User: The target is a DUF4383 domain-containing protein from Halobacteria: MTRTRSYSDAERPERTERTPSVTDSVRRFGFVHAFAGLAGLVGPAVEGNDDGLVNTEPGLFLGVVAVNGPHALFHLLWGLLGLSASRDEGSARRHALLSAVVFATLAAVGWRRFGFERGVHRIGVFAVDGWGNLGHAIVSVLGLRTAMRS

The starting design is a 74-residue minibinder: MSKEEKKQLKAFIFQARAAIRLIRLLLPEYEYYAKNTDDDDDKDTFKDTIDALKVMLAIVERVLKAAEKENEKQ

Backbone model:
């Protein structure tokens, strides 16, 4: 009887030596959303918002993706919800699945309204463009993969 | 200010207030976790999270105050 897996391998699931857990992934996504949101609030990081403390005007974040204050704050809020949800695996999975749904919806709506067109467009109060919507689609895929992880 | 800009300013204020409330709820939870975990790596992660939350709070409080002042001019 030749075995493909030893007993010691089965005894040693160690998070630091493996693929990140669902809670770790959701926490990391939470930080990425939160700090991307904060960066979108800072005038020097957004073209056309050189002097504003409050970034309510639409602009290009780092010259690439369209953002305004409500859009940036939505990412900050989503990030904070992720940090809250990362406290246990069940909440983290639900948040990851909700991320997949919400960001897929944003991606679909943005695709329908302006495709890949650059420049400032709107989904409700959010300033968005084609590159930002590609980002939403990517977030949706990552959220779904995280929610389905064993 | 245009009707659309006023709508965006109201959304901004609502979202900033919600963010502050959520940060103030998370801070004591992460402080508890940092005090009560046995794992040094987890303790460091929780302390880093506390520091990040404090930075976020300071920034959002400043931008909220500025947004409220702008809203009062309207």
């Amino acid at each position: 009887m030749t075995r493909t897996r030893s007993y010691s391998d089965a005894e040693r699931p160690e998070r630091t030596e493996r693929t990140p857990s669902v809670t770790d992934s959701v926490r990391r996504f939470g930080f990425v959303h939160a700090f991307a949101g904060l960066a979108g609030l800072v005038g020097p990081a957004v073209e056309g918002n050189d002097d504003g403390l409050v970034n309510t005007e639409p602009g290009l974040f780092l010259g690439v993706v369209a953002v305004n204050g409500p859009h940036a704050l939505f990412h900050l809020l989503w990030g904070l919800l992720g940090l809250s949800a990362s406290r246990d695996e069940g909440s983290a999975r639900r948040h990851a699945l909700l991320s997949a749904v919400v960001f897929a919806t944003l991606a679909a709506v943005g695709w329908r309204r302006f495709g890949f067109e650059r420049g400032v467009h709107r989904i409700g109060v959010f300033a968005v463009d084609g590159w930002g919507n590609l980002g939403h689609a990517i977030v949706s895929v990552l959220g779904l993969r995280t929610a389905m992880r064993s | 200010m245009s009707k659309e800009e006023k709508k965006q300013l109201k959304a901004f204020i609502f979202q900033a207030r919600a963010a502050i409330r959520l940060i103030r709820l998370l801070l004591p939870e992460y402080e508890y976790y940092a005090k009560n975990t046995d794992d040094d790596d987890d303790k460091d992660t929780f302390k880093d999270t506390i520091d990040a939350l404090k930075v976020m709070l300071a920034i959002v409080e400043r931008v909220l105050k500025a947004a409220e002042k702008e809203n009062e001019k309207q």

How does it sit on the target?

Advisor: It lays two helices across a largely hydrophobic surface. On helix 1, Phe12, Gln15, Ala19, Leu22 and Ile23 follow the target's Leu73, Leu77 and Leu80. On helix 2, Thr49, Ala52, Met56 and Ile59 cover the target's Phe31, Phe35 and Leu38. At the edges, binder Glu4 and Glu29 form salt bridges with target Arg122 and Arg87, respectively. All structures and effects on binding here are computed, not measured in a laboratory.

User: Is the target predicted to be held more firmly with the binder edit Leu53→Met?

Advisor: No, less firmly, so Leu53 stays. This helix 2 leucine only grazes target Leu80 and Leu83, and the mutant cannot be placed with confidence. Leucine's shape may matter here, but such light contacts don't explain the loss.

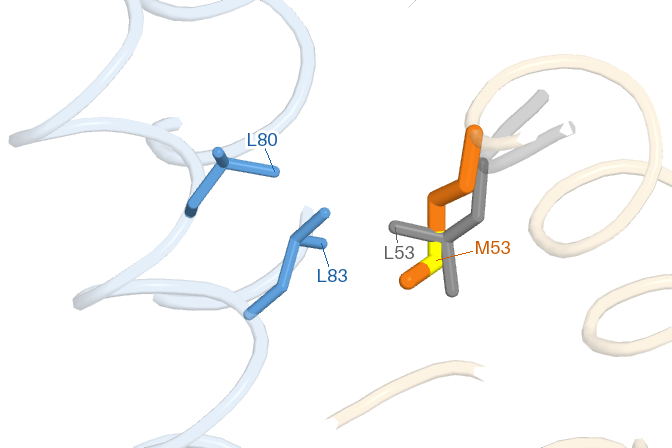
Leu53→Met near target Leu80 and Leu83, with the old side chain gray, the new one orange and target residues blue. Here and below, any dashes link polar atoms that lie close in one sampled model; the text goes by what most predictions agree on, which may be fewer bonds.

User: Do Lys7→Leu, Ala19→Leu and Ile59→Met make the binder stick better?

Advisor: No, predicted binding worsens, and the edits are dropped. The original residues rest on target Val125, Leu77 and Leu38, respectively. With all three changed and no reliable pose for the mutant, the blame cannot be assigned.

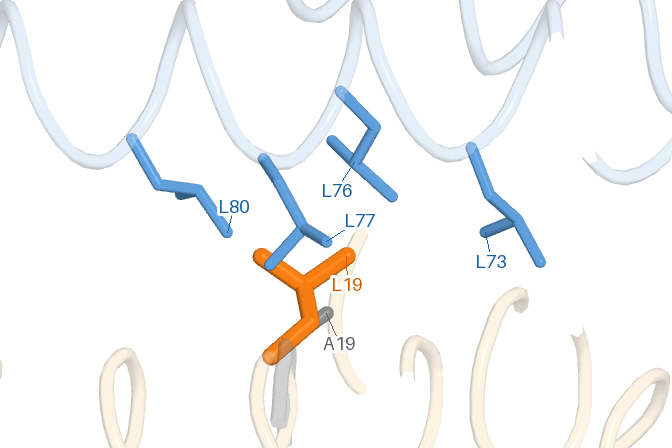
Ala19→Leu, overlaid on the earlier pose, with target Leu73, Leu76, Leu77 and Leu80.

User: If we make Gln15→Tyr, Ala16→Val and Ala19→Leu, do we lose affinity?

Advisor: Yes, predicted affinity falls, so the starting design stays. Binder Gln15 hydrogen-bonds to the backbone of target Pro70, while the alanines lie by target Leu73 and Leu77. Larger side chains may crowd this face, though the mutant's placement is uncertain.

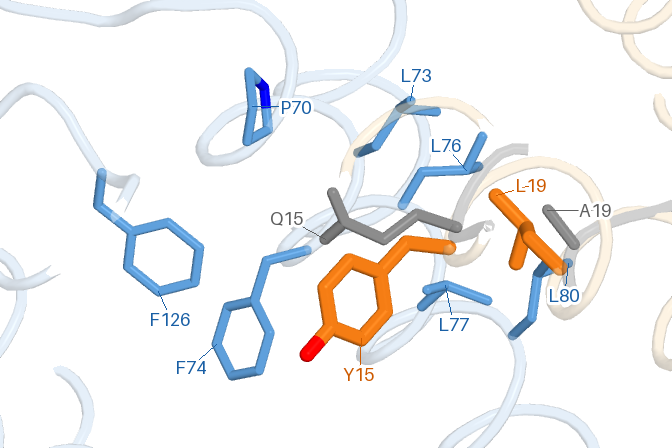
Gln15→Tyr and Ala19→Leu, overlaid on the earlier pose, with target Pro70, Leu73, Leu77 and Leu80.

User: Do Gln15→Ile, Tyr30→Met and Ala66→Val give a firmer hold?

Advisor: No, the modelled hold is weaker, and none is kept. Binder Gln15 and Tyr30 hydrogen-bond to the target backbone at Pro70 and Leu83, and Ala66 brushes target Val54. No dependable pose emerges, but the new side chains cannot donate those hydrogen bonds, which may contribute.

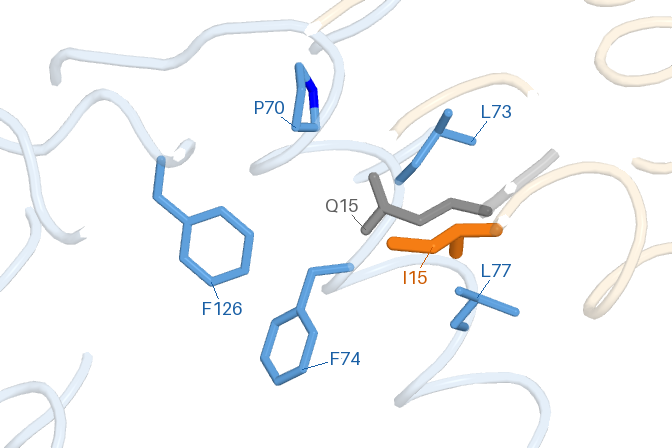
Gln15→Ile, overlaid on the earlier pose, with target Pro70, Leu73 and Leu77.

User: Does Leu22→Ile improve binding?

Advisor: No, computed binding is worse, so Leu22 remains. It lies against target Leu80 and Leu81, whereas the mutant has no convincing position. Branching nearer the backbone may fit less well, at least in this version of the binder.

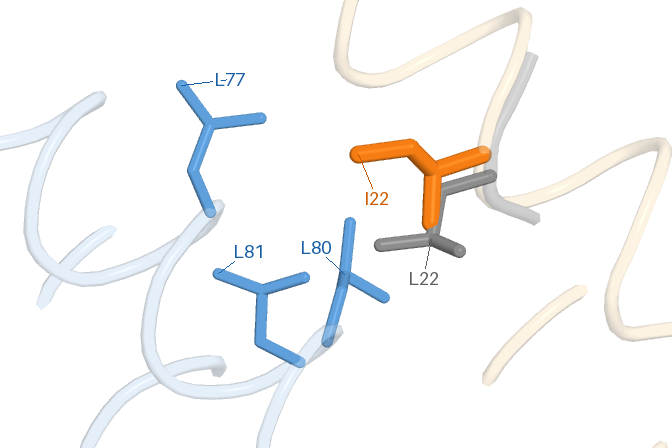
Leu22→Ile beside target Leu77, Leu80 and Leu81.

User: Would Ala16→Trp with Tyr30→Gln cost affinity?

Advisor: Yes, affinity is expected to fall, and both are discarded. A large ring replaces a methyl group close to target Leu73, and the tyrosine that bonds to target Leu83 is removed. Either could hurt, and the mutant's pose is too uncertain to say which.

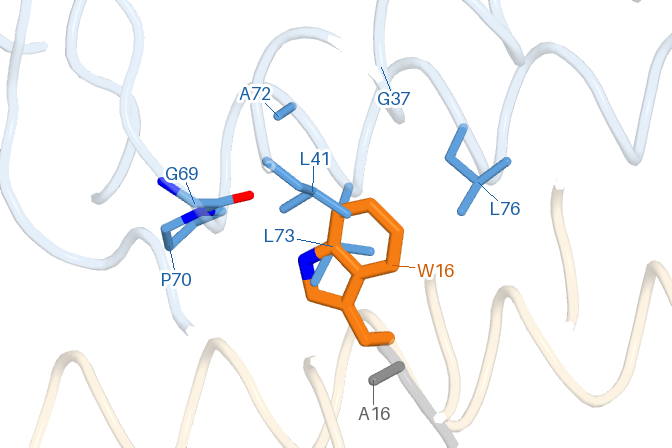
Ala16→Trp, overlaid on the earlier pose, with target Leu41, Ala72, Leu73 and Leu76.

User: Does Tyr33→Asp leave the target bound more firmly?

Advisor: Yes, far more firmly in the prediction, making this the best design so far. On helix 1, Tyr33 leans against target Arg87, whereas Asp33 forms a salt bridge with it. Binder Tyr30 now settles against that arginine too. An acidic side chain probably suits this positive spot better than an aromatic ring.

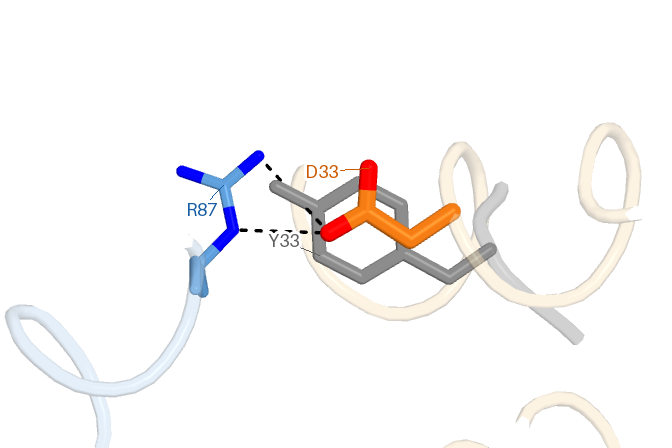
Tyr33→Asp beside target Arg87.

User: With Asp33 in place, does Leu53→His help the binder stick?

Advisor: No, predicted binding is far worse, so Leu53 stays. Its light touch on target Leu80 and Leu83 gives way to a complex that cannot be modelled confidently. Since both polar histidine and nonpolar methionine do worse, leucine's particular shape may be what counts.

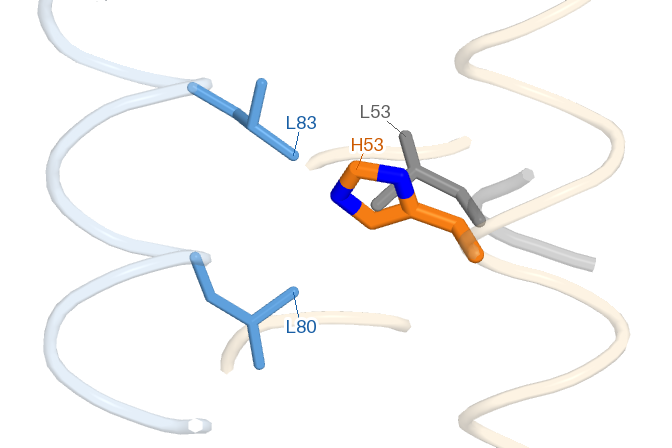
Leu53→His near target Leu80 and Leu83.

User: If we make Glu29→Tyr and Asp39→Asn, does affinity drop?

Advisor: Yes, computed affinity drops sharply, and neither is kept. Binder Tyr29 still touches target Arg87 but loses glutamate's salt bridge. Position 39, in the binder's loop, has no steady target contact before or after. The ring's bulk or the combined loss of negative charge could be responsible.

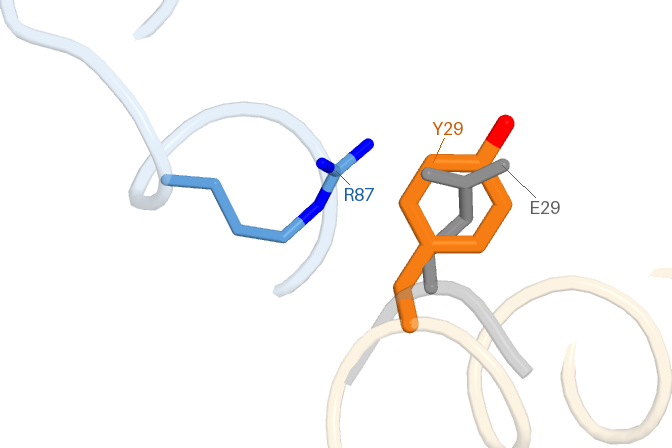
Glu29→Tyr beside target Arg87.

User: Do Phe12→Ile and Thr45→Glu hold the target more firmly than the best design so far?

Advisor: Yes, the predicted hold is firmer, and both carry forward. Binder Ile12 keeps phenylalanine's contacts with target Val54, Gly69 and Leu73, trading Leu41 for Pro70. On helix 2, Glu45 turns simple contact with target Arg27 into a salt bridge, despite the like charge of target Asp24 nearby. The gain could come from fit, charge pairing or both.

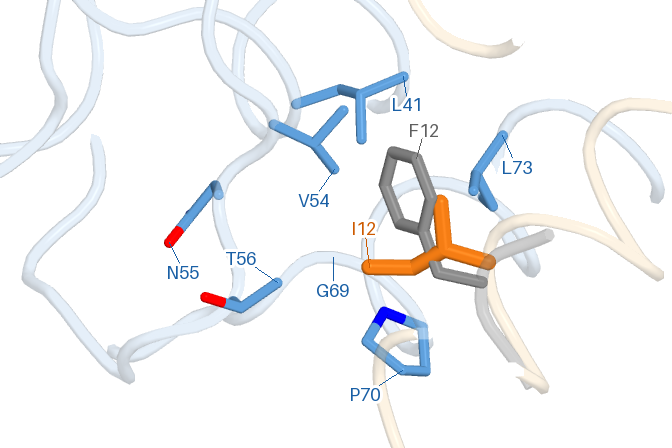
Phe12→Ile among target Leu41, Val54, Gly69, Pro70 and Leu73.

User: Is binding better with Gln8→Ser and Glu29→Ala?

Advisor: No, modelled binding stays roughly where it was, so they are not adopted. Binder Ser8 touches target Thr56 and Pro70 but lacks glutamine's hydrogen bonds to target Thr56 and Asn68. Ala29 touches target Arg87 without a salt bridge. Those polar links may be dispensable, or offset by new contacts from binder Leu9 and Ile12 to target Thr56.

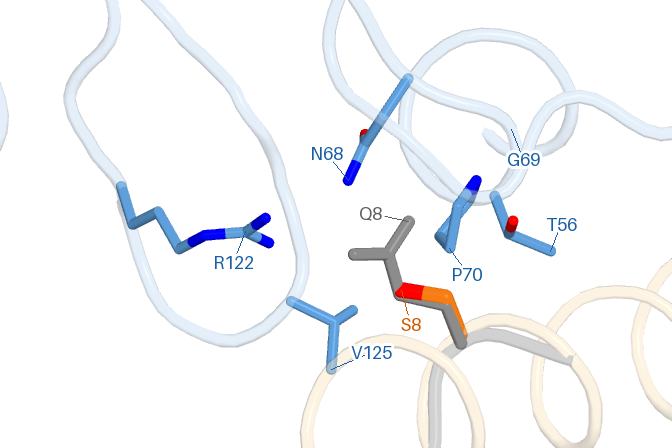
Gln8→Ser near target Thr56, Asn68 and Pro70.

User: Do we lose affinity with Ala19→Leu alone?

Advisor: Yes, predicted affinity falls steeply, so Ala19 stays. Alanine meets target Leu77, while leucine also reaches Leu73, Leu76 and Leu80. But the pose shifts, and binder Glu4, Gln15 and Tyr30 lose packing against target Arg122, Leu77 and Leu83. A small residue here probably lets the whole helix seat properly.

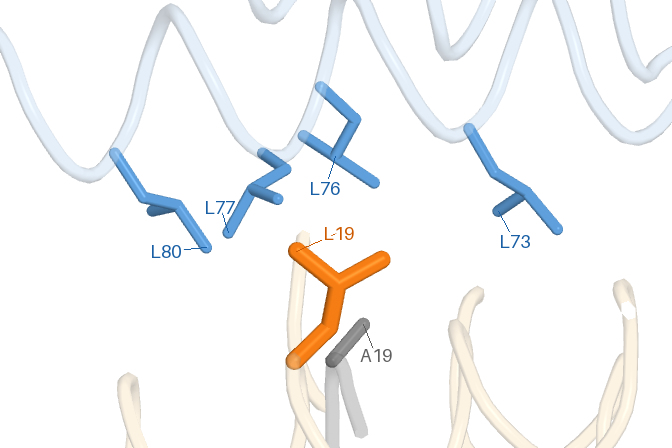
Ala19→Leu among target Leu73, Leu76, Leu77 and Leu80.

User: Is the target held more firmly with Gln8→Val, Leu22→Ile and Asp33→Glu?

Advisor: No, about as firmly in the prediction, and none carries forward. Binder Val8 touches target Thr56 and Pro70 without glutamine's hydrogen bonds, Ile22 keeps target Leu80 but loses Leu81, and Glu33 makes no steady bridge to target Arg87. Binder Tyr30 and Val63 also lose contacts, while Ile12 gains target Thr56. The contacts don't explain the even result, though an acid at position 33 may help without a fixed bridge.

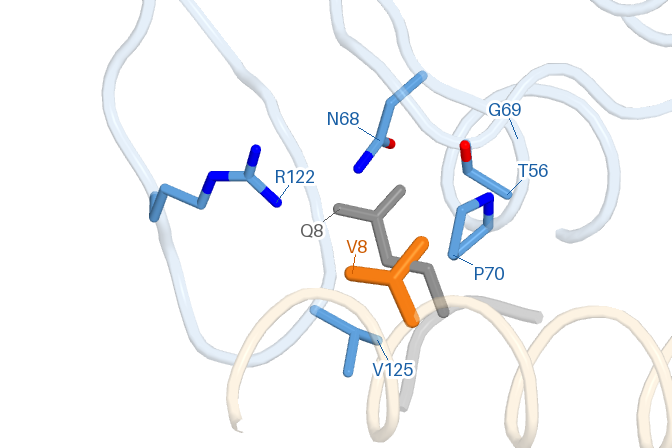
Gln8→Val near target Thr56, Asn68 and Pro70.

User: Do Glu4→Gln, Leu22→Met and Glu45→Ala make it stick better?

Advisor: No, computed binding is about the same, so the best design so far stands. Binder Met22 covers target Leu80 and Leu81 as leucine does. The salt bridges to target Arg122 and Arg27 disappear, as does binder Ala19's contact with target Leu77. Neither bridge seems essential in this combination.

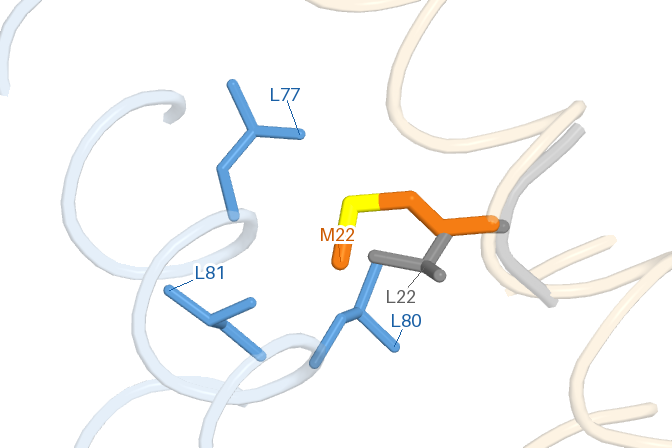
Leu22→Met beside target Leu77, Leu80 and Leu81.

User: Would Glu4→Asp and Gln15→Ser lower affinity?

Advisor: Yes, a large fall is predicted, and both are dropped. Binder Asp4 keeps the salt bridge to target Arg122, though not the packing. Ser15 reaches only target Leu73, losing Leu77 and Pro70, including the backbone hydrogen bond. Shortening Gln15 is the likelier cause, since the previous mutant tolerates losing Glu4, but that edit is not isolated.

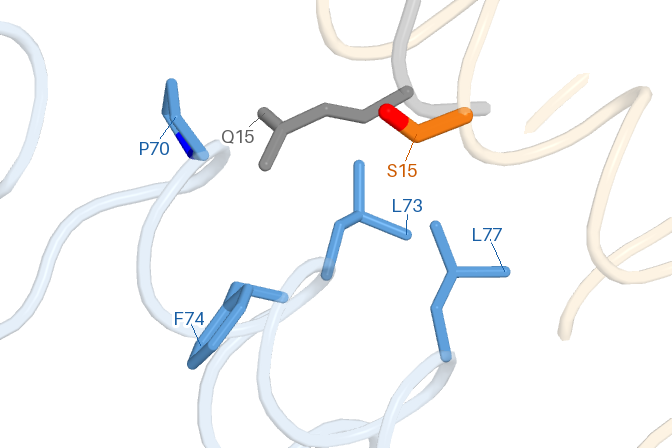
Gln15→Ser near target Pro70, Leu73, Phe74 and Leu77.

User: Does Ala52→Thr tighten the hold?

Advisor: No, the modelled hold is about as firm, so Ala52 remains. On helix 2, threonine keeps alanine's contact with target Phe35 and adds Phe31, while binder Val63 picks up target Leu53. There seems to be room for a little more bulk, without a clear reward.

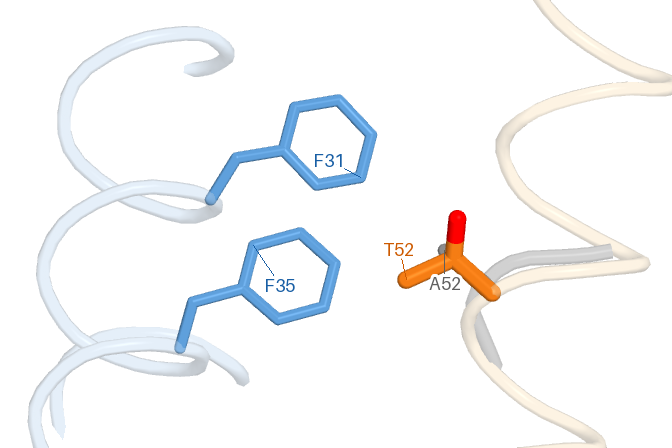
Ala52→Thr beside target Phe31 and Phe35.

User: Do Glu29→Asp and Val60→Phe improve binding?

Advisor: No, predicted binding is far worse, and neither is retained. Binder Asp29 preserves the bridge to target Arg87. Val60 only skims target Leu38 and Leu76, whereas Phe60 presses on target Leu73, Leu76 and Leu80. Meanwhile binder Glu4, Ala19 and Tyr30 lose packing, suggesting that the ring wedges helix 1 away from the target.

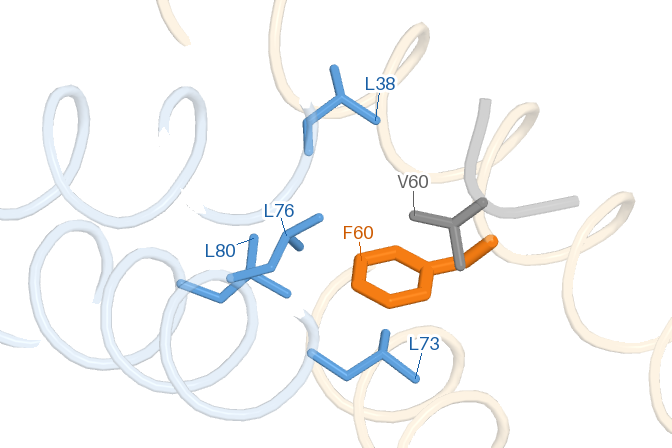
Val60→Phe among target Leu38, Leu73, Leu76 and Leu80.

User: If we make Glu5→Lys, Gln8→Thr and Ala66→Lys, do we lose affinity?

Advisor: No, we gain predicted affinity, and all three are kept. Binder Lys5 rests on target Thr56 and removes a like-charge pairing with target Glu57. Thr8 lies against target Thr56 and Pro70 without glutamine's hydrogen bonds. Where Ala66 hardly reaches target Val54, Lys66 lies along it and forms a salt bridge with target Asp51. Better charge matching is plausible, though no single edit can be credited.

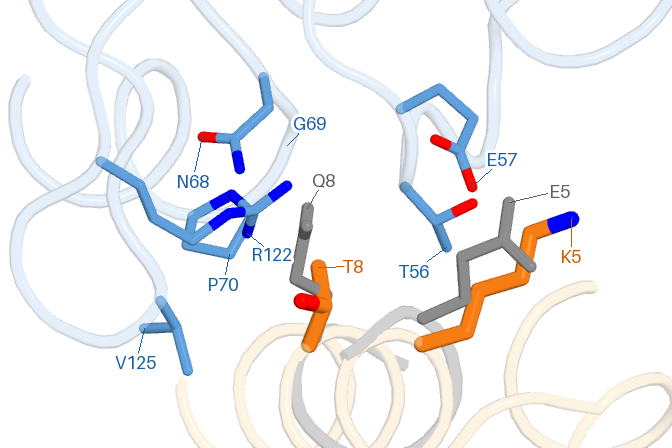
Gln8→Thr and Glu5→Lys near target Thr56, Glu57, Asn68 and Pro70.

User: Which design is best overall?

Advisor: The one carrying Glu5→Lys, Gln8→Thr, Phe12→Ile, Tyr33→Asp, Thr45→Glu and Ala66→Lys. It is predicted to bind far better than the start, with a confidently modelled interface.

Its sequence is: MSKEKKKTLKAIIFQARAAIRLIRLLLPEYEYDAKNTDDDDDKDEFKDTIDALKVMLAIVERVLKKAEKENEKQ

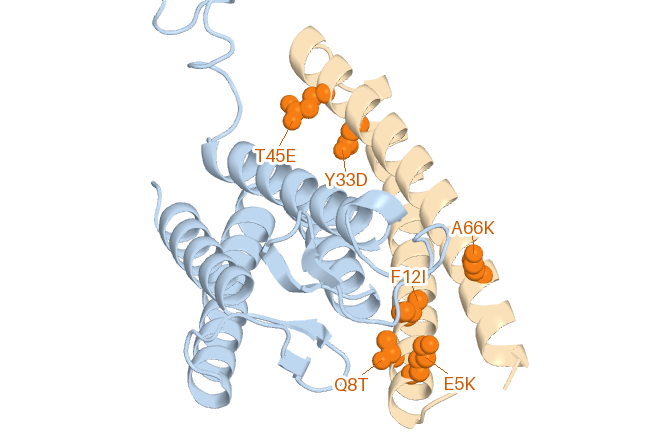
The final complex, with the target pale blue, the binder pale orange and side chains that differ from the start as orange spheres.

User: What does this target want from a binder?

Advisor: The predictions favor a close-fitting hydrophobic middle with matching charges at its edges. Binder Ile12, Leu22, Ile23 and Leu26 follow the target's leucine-rich helix, while Ala52, Met56, Ile59 and Val63 cover target Phe31 through Leu41. Binder Gln15 and Tyr30 supply side chains long enough to hydrogen-bond to the target backbone. Every mutant replacing either does worse, although always alongside other edits.

The clearest predicted gain is aspartate at binder position 33, facing target Arg87. Lysines at 5 and 66, near target acids, and isoleucine at 12 with glutamate at 45 are favored within their groups of edits. Binder position 8 accepts several smaller side chains, and 52 accepts threonine.

The predictions also favor keeping binder Leu53 and avoiding bulk at position 19, and probably at 60, where extra local contacts come with lost packing elsewhere along the interface.